Scientist: The target is an antitoxin SocA-like Panacea domain-containing protein from Fibrobacter.

Target sequence: MSAFKPLFGKEVLLNAALWVATKLPEDQCRLHKIFKILWFADLYHLKKYGRTVTGDTYIAMNNGPVPSVLYDEMKFTPSEGDAFRRFDKGSEKGFVVPLKTVNSDFLSESDIEALSYSFDLYKDKSFDELTRLSHQHAWNSAQKSGMNTSIRIDEILDEIGADCELRKYVKDDILFRQAL

Starting minibinder: MSELEEIIEGFKKSKTLKELIKYYIEYAKKNKPTPLVVRMFGELAAMLSKEENGGKISEKTLKLIKAARNVFHGKKDEELREEILKLIEEILKS

Modelled complex:
């Protein structure tokens, strides 16, 4: 859902991802784990604060939600200034190397709260466990619509049990961004 | 007319982002904008500052975006709202 597109640009998204990636041990710094930690941080922050941390659009892929803009930033051959490089080790795929230190000045206190909560809860969970945990209502709804479909904001709101006030807040945010 | 509808009408009357931010400043002096509106215009003003500086992000711009991102649903914070308004005004002066 485009409602989460950041008005300010990619700096918040990239620094949220750097915050996660720089705290993971090298052997655990994988696309999949980073993406799931960010997904659950976004759910946490949306429920508690009425916006996501990342502002990214999530695609329902086979192994769970994937943040679309961030995925495009994870390149095998990065350009100067890019925040990440990805690589594979034989049959082990999807390793990530952060190329920059995190600049926490782009992250609010509430962003760090959500990232910390998600990181602590999920950093040690296996690939299969994180995949299973992410295959919930919003992901399933998008999968019914076809392969690699964007996960809709109203389905995310259903998944987190959003009340009427939160739903109105999020819908007004979408309306505003569309008027731009 | 709801707050959002009034703000969207302000969008339509403004020819530039800078004019829209000036509209918001006058609106915020006469009204107490909701948390959503405060966050939106904090983010817009930060975007304006970044664009006017060729993509460079000043310390003031960073303070503004961080403050705006601390505005959330269901919590009124008069001090934060006034801080954000002050930062927006400082951005427009520079």
């Amino acid at each position: 859902m485009s409602a989460f597109k950041p008005l300010f640009g990619k700096e918040v998204l990239l620094n949220a991802a750097l915050w996660v990636a720089t705290k993971l041990p090298e052997d655990q710094c994988r696309l999949h784990k980073i993406f799931k930690i960010l997904w659950f941080a976004d759910l946490y922050h949306l429920k508690k604060y009425g916006r996501t941390v990342t502002g990214d659009t999530y695609i329902a892929m086979n192994n769970g939600p994937v943040p679309s803009v961030l995925y495009d930033e994870m390149k095998f051959t990065p350009s100067e200034g890019d925040a990440f490089r990805r690589f594979d080790k034989g049959s082990e795929k999807g390793f990530v190397v952060p190329l920059k230190t995190v600049n926490s000045d782009f992250l609010s206190e509430s962003d760090i709260e959500a990232l910390s909560y998600s990181f602590d809860l999920y950093k040690d969970k296996s690939f299969d466990e994180l995949t299973r945990l992410s295959h919930q209502h919003a992901w399933n709804s998008a999968q019914k619509s076809g392969m690699n479909t964007s996960i809709r904001i109203d389905e995310i709101l259903d998944e987190i049990g959003a009340d009427c006030e939160l739903r109105k807040y999020v819908k007004d945010d979408i309306l505003f961004r569309q008027a731009l | 007319m709801s707050e959002l509808e009034e703000i969207i009408e302000g969008f339509k009357k403004s020819k530039t982002l800078k004019e829209l931010i000036k509209y918001y400043i006058e609106y915020a002096k006469k009204n107490k904008p909701t948390p959503l509106v405060v966050r939106m215009f904090g983010e817009l003003a930060a975007m304006l500052s970044k664009e006017e500086n060729g993509g460079k992000i000043s310390e003031k711009t960073l303070k503004l975006i961080k403050a705006a991102r601390n505005v959330f649903h269901g919590k009124k914070d008069e001090e934060l709202r006034e801080e954000i308004l002050k930062l927006i005004e400082e951005i427009l002066k520079s």

Colleague: All structures here, and all verdicts on whether a mutation helps, harms or preserves binding, are computed rather than measured.

Scientist: In the first round, how do E43→R and N70→Q together affect the binder's recognition of the target?

Colleague: Predicted recognition suffers badly. Binder E43 forms a salt bridge with target R177, and arginine puts like charges together instead. Binder Q70 gains a hydrogen bond to the backbone of target E109. The charge reversal is the likelier culprit, though the mutations aren't separated.

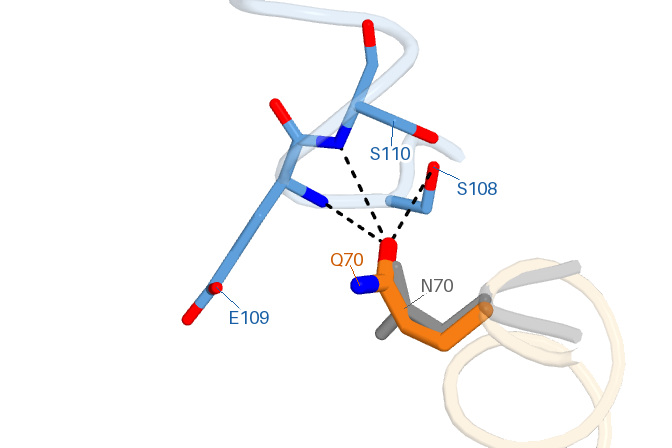
N70→Q near target S108, E109 and S110, with the old side chain gray, the new one orange and target residues blue. Only one of the repeated predictions is pictured each time, with dashes for its possible hydrogen bonds; the text follows the consensus of the predictions, so the two can differ.

Scientist: Evaluate F11→L with L44→S: better, worse or equivalent?

Colleague: A much worse binder, by prediction. Binder F11 rests against target F176, A179 and L180, and binder L44 against target L7 and L180. Both smaller replacements only graze the target, which probably leaves this hydrophobic patch poorly covered.

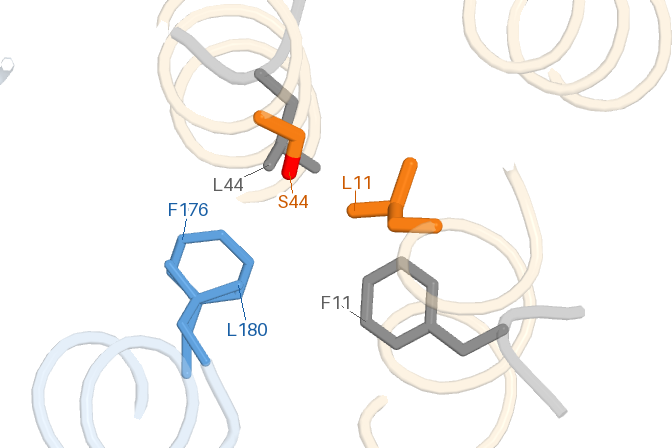
F11→L and L44→S near target F176 and L180, with the old binder laid onto the new pose.

Scientist: Is the binder worse after M40→L than the parent, our best design so far?

Colleague: No, it is predicted to bind about the same. Either side chain lies against target F176, so one medium-sized hydrophobic residue seems able to replace the other. The parent keeps M40.

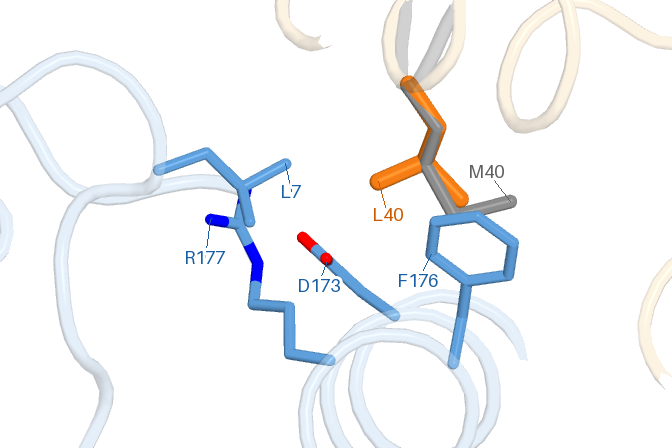
M40→L with target L7, D173, F176 and R177.

Scientist: Describe how the R39→E variant binds compared with the parent.

Colleague: More weakly, in the model. Binder R39, on helix 3, hydrogen-bonds to target Y169 and pairs with D173, despite sitting near the target's positive R51 and R177. Glutamate gains a salt bridge to R51 but gives up both earlier bonds. That seems a poor trade, and its charge may sit badly near D173.

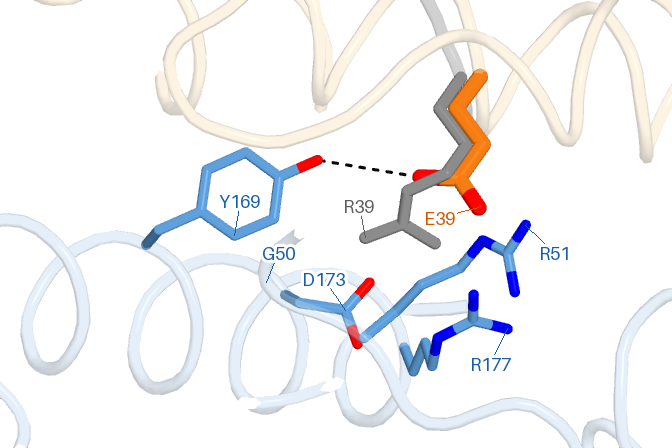
R39→E among target G50, R51, Y169, D173 and R177.

Scientist: I wonder what F11→D plus L44→F does to recognition.

Colleague: It is predicted to suffer greatly, and the model can't place the binder reliably, so there are no new contacts to trust. Aspartate would bring charge to the nonpolar patch around target F176, and phenylalanine might crowd target L7 and L180. Either could be responsible.

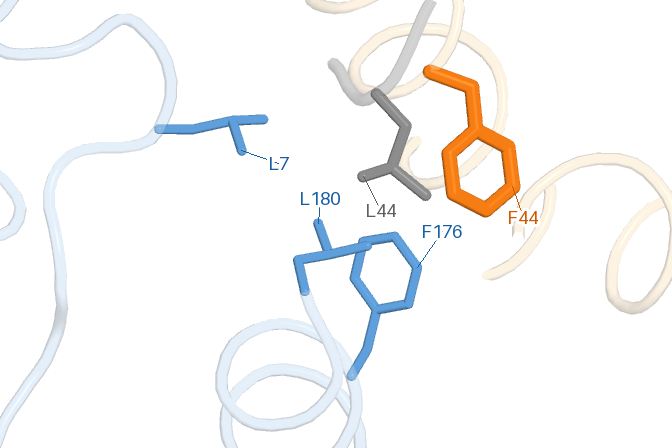
L44→F with target L7, F176 and L180.

Scientist: How would you rate L4→N combined with A46→L?

Colleague: As a far worse binder, computationally. Binder L4, on helix 1, touches target D172, L175 and F176, while asparagine keeps only F176. Binder L46 still meets target F8, but the binder's K50 and I57 lose that ring. Lost hydrophobic cover at position 4 and crowding at 46 are both plausible.

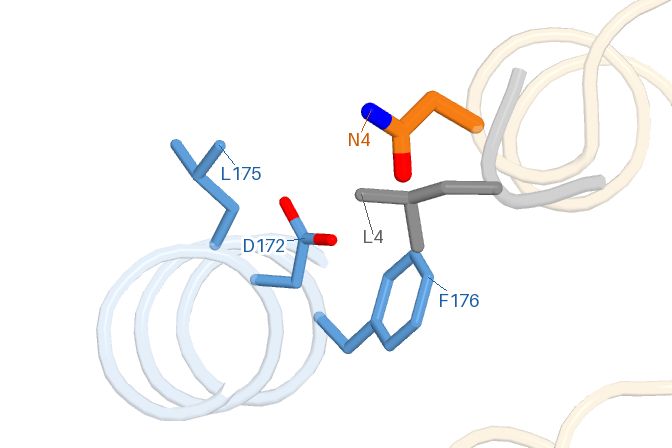
L4→N beside target D172, L175 and F176.

Scientist: Does R69→S leave us with a worse binder than the parent?

Colleague: Yes, predicted binding is weaker. From helix 4, binder R69 reaches target V12 and R51, hydrogen-bonds to the backbone of V53 and forms a salt bridge with D111. Serine retains just the bond from its own backbone to R51. Arginine's reach and charge appear worth having, even beside another arginine.

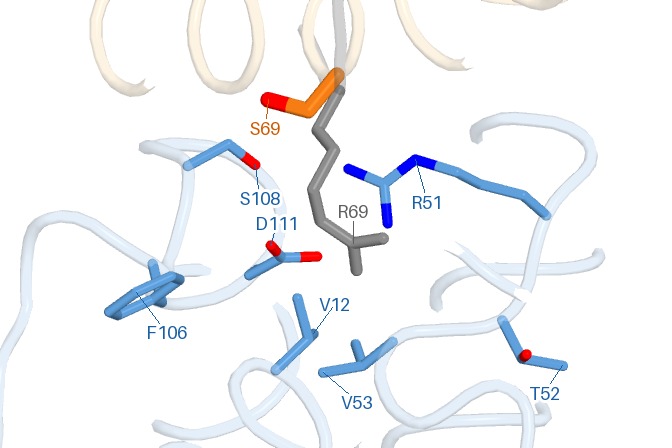
R69→S with target V12, R51, T52, V53, F106, S108 and D111.

Scientist: How does the L4→F variant compare with the parent?

Colleague: It is expected to bind more weakly. The ring keeps target L175 and F176 but loses D172, and a new contact between binder L17 and the target's own F4 doesn't compensate. Leucine's shape may matter here as well as its hydrophobicity.

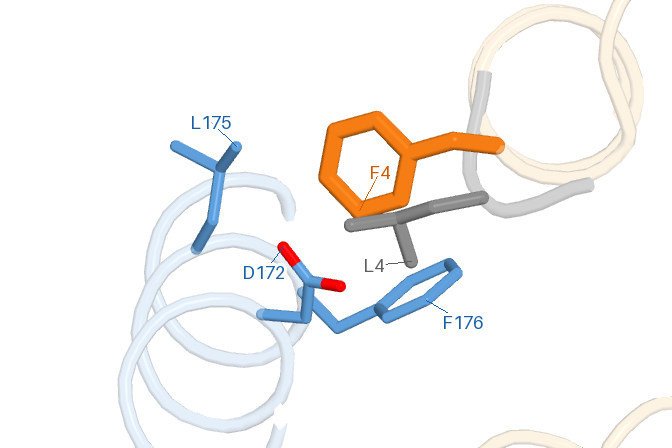
L4→F next to target D172, L175 and F176.

Scientist: Help me understand the effect of I65→Q on recognition.

Colleague: Predicted recognition improves, and this becomes the parent. Both isoleucine and glutamine lie against target F8 from helix 4, so the contacts don't explain the gain. Perhaps glutamine, which suits helices well, can touch the ring while leaving its polar tip in water.

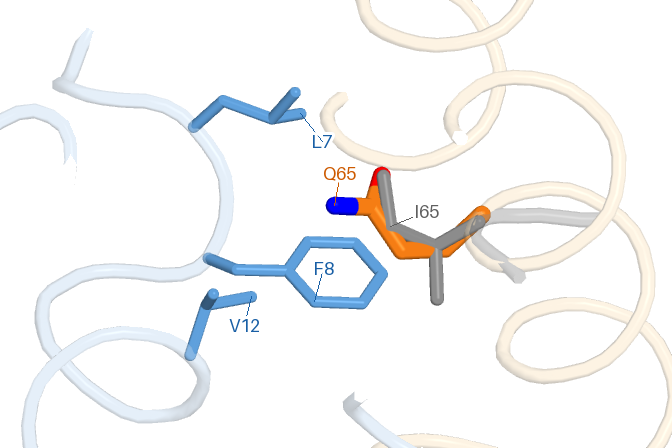
I65→Q with target L7, F8 and V12.

Scientist: Is H73→F better, worse or equivalent in the next round?

Colleague: Equivalent, as modelled. Binder H73, in a loop, touches target E165, L166 and Y169, and its backbone hydrogen-bonds to that of Y49. Phenylalanine loses the bond but adds contact with Y49 and G50, apparently an even exchange. The parent is unchanged.

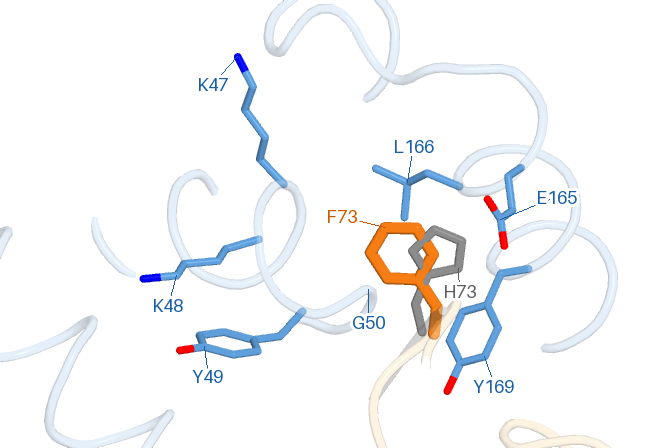
H73→F near target K47, K48, Y49, G50, E165, L166 and Y169.

Scientist: Is binding worse after K50→L?

Colleague: Yes, far worse in the prediction. Binder K50 lies along target F8, hydrogen-bonds to its backbone and forms a salt bridge with target E11. Leucine has no lasting contact with the target. The site seems to need lysine's combination of a long nonpolar stem and a charged, hydrogen-donating tip.

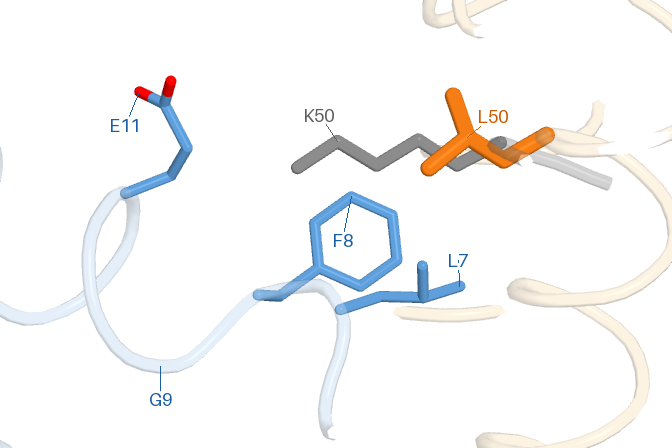
K50→L with target L7, F8, G9 and E11.

Scientist: Describe the binding of the F41→N variant relative to the parent.

Colleague: It is computed to be much weaker. Binder F41 touches target F176 in this parent, and asparagine doesn't maintain any target contact. The binder's A46, M47 and K50 also lose contacts with target L7 and F8, despite gains elsewhere. Such widespread change suggests the ring helps hold helix 3 in position.

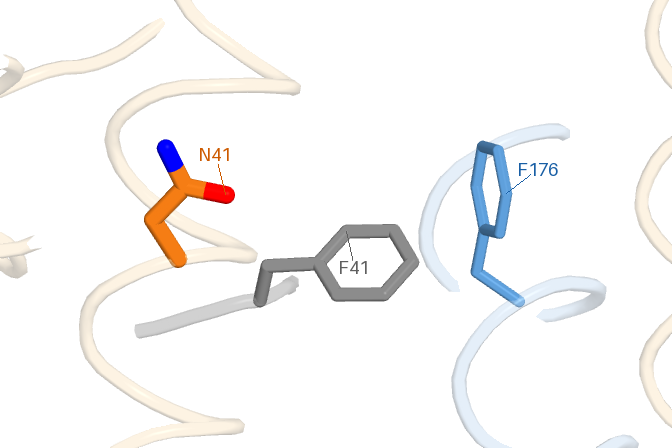
F41→N and target F176.

Scientist: What happens to recognition with M47→F and H73→F together?

Colleague: It is predicted to improve, and both mutations enter the parent. Binder F47 meets target L7 as methionine does, and F73 keeps histidine's contacts, though binder K50 loses its salt bridge to target E11. Since H73→F alone is neutral, the gain probably comes from F47 or the combination. A larger, stiffer side chain may fit L7 more snugly.

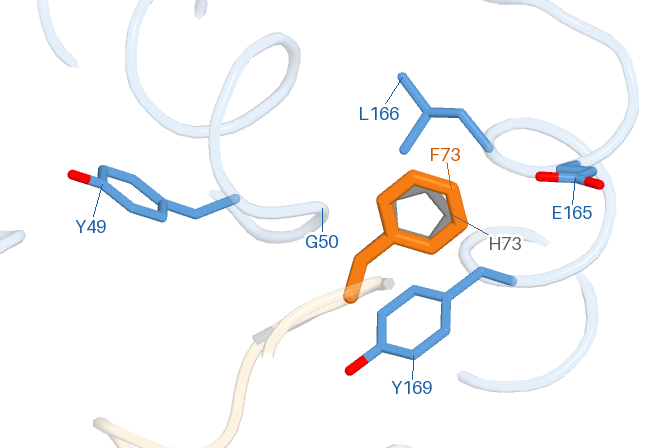
H73→F with target Y49, G50, E165, L166 and Y169.

Scientist: Evaluate L36→Y against this parent.

Colleague: A far worse binder, the model says. Binder L36, on helix 3, nestles among target Y169, D172, D173 and F176. Tyrosine keeps Y169 and D172 but loses the others, so the space probably suits a compact side chain.

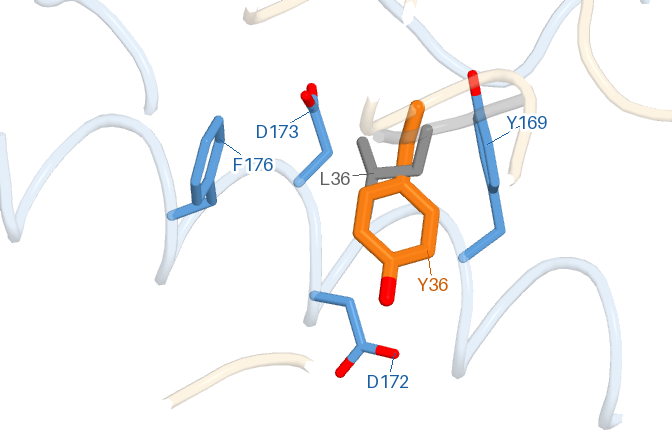
L36→Y among target Y169, D172, D173 and F176.

Scientist: Would the binder be worse with P35→A?

Colleague: Yes, it is expected to bind less well. Proline and alanine both merely brush target Y169, so contacts offer no explanation. Proline's rigidity may help shape the start of the binder's helix 3.

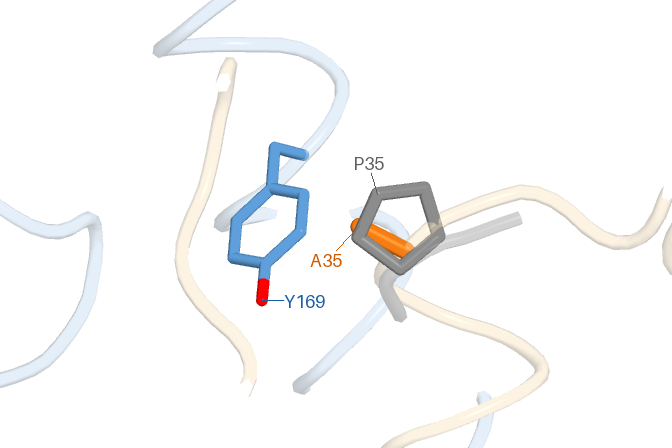
P35→A near target Y169.

Scientist: And how does the L36→R variant bind beside the parent?

Colleague: Much more weakly, by prediction. Arginine touches target Y169 and D173 but loses D172 and F176, and forms no salt bridge with either aspartate. Binder F47 and I57 also lose target L7 and F8, respectively. As with tyrosine, a larger side chain seems unable to reproduce leucine's fit.

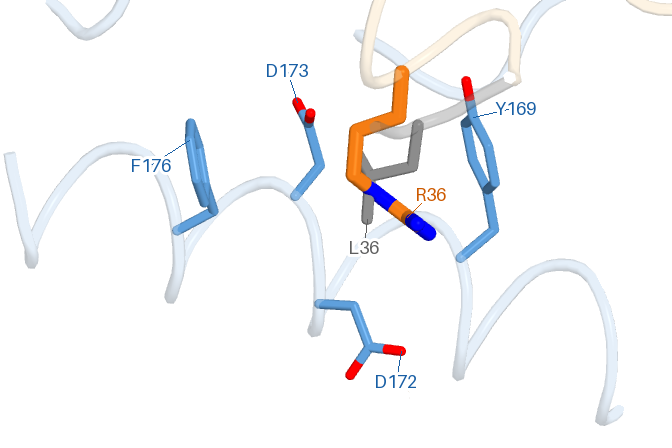
L36→R among target Y169, D172, D173 and F176.

Scientist: I wonder how R39→N affects recognition.

Colleague: Modelled recognition improves, making this the new parent. Asparagine gives up the salt bridge to target D173, but keeps the hydrogen bond to Y169 and removes a positive charge near R177. Binder E43 and L44 also gain contacts with target L7. Given that glutamate loses the Y169 bond and fares worse, a neutral hydrogen-bonding group seems best suited to these mixed charges.

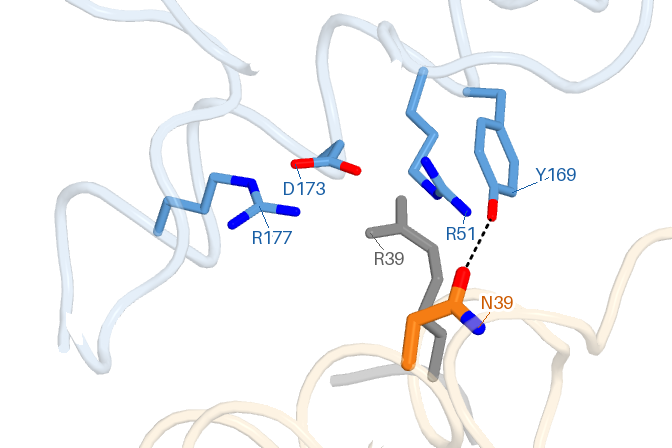
R39→N with target R51, Y169, D173 and R177.

Scientist: Better, worse or equivalent for K12→H with E43→I?

Colleague: Far worse, as predicted. Binder position 12 only skims the target with either residue. Binder E43 touches target P6, L7 and F8, hydrogen-bonds to the L7 backbone and pairs with R177. Isoleucine meets L7 and F176 but can make neither polar bond, and binder N39 loses its bond to target Y169. I suspect position 43, though this round doesn't isolate it.

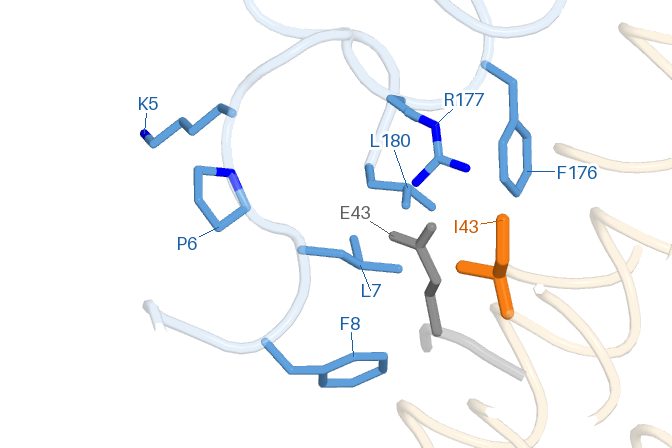
E43→I with target K5, P6, L7, F8, F176, R177 and L180.

Scientist: Which design comes out best overall?

Colleague: The one carrying R39→N, M47→F, I65→Q and H73→F. It is predicted to bind far better than the starting design, with a confidently modelled interface.

Its sequence is: MSELEEIIEGFKKSKTLKELIKYYIEYAKKNKPTPLVVNMFGELAAFLSKEENGGKISEKTLKLQKAARNVFFGKKDEELREEILKLIEEILKS

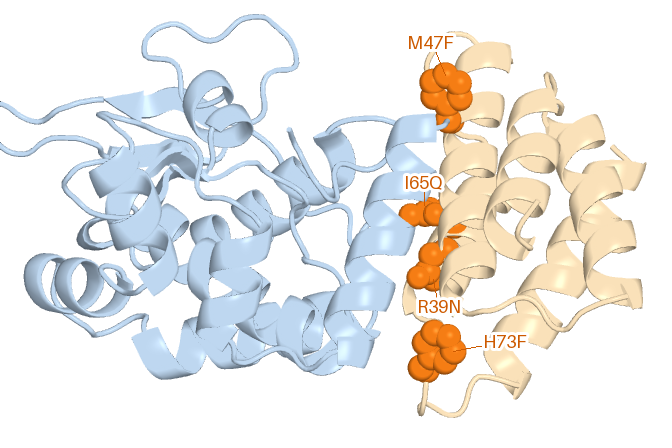
The whole final complex, with the target pale blue, the binder pale orange and side chains that differ from the start as orange spheres.

Scientist: So what does this target want from a binder?

Colleague: The predictions favor hydrophobic cover over two patches. Around target F176, that comes from binder L4, I7, I8, F11, L36 and M40, with F41 probably in support. Leucine is preferred at 4 and 36, while methionine or leucine serves at 40. Around target L7 and F8, it comes from binder L44, A46, F47 and I57, with polar Q65 alongside.

They also favor well-placed polar side chains: binder K50 for the target's F8 backbone and E11, binder R69 for target V53 and D111, and neutral N39 for target Y169. Binder E43 suits target R177 and the L7 backbone, though it is only ever changed alongside another residue, as are F11, L44 and A46. Position 73 accepts histidine or phenylalanine against target Y169.

The predictions argue against enlarging binder residues 4 or 36, making 39 acidic, or giving up P35, F41, K50 or R69. With less certainty, they discourage removing the acid at 43 or thinning the hydrophobic cover at 11 and 44.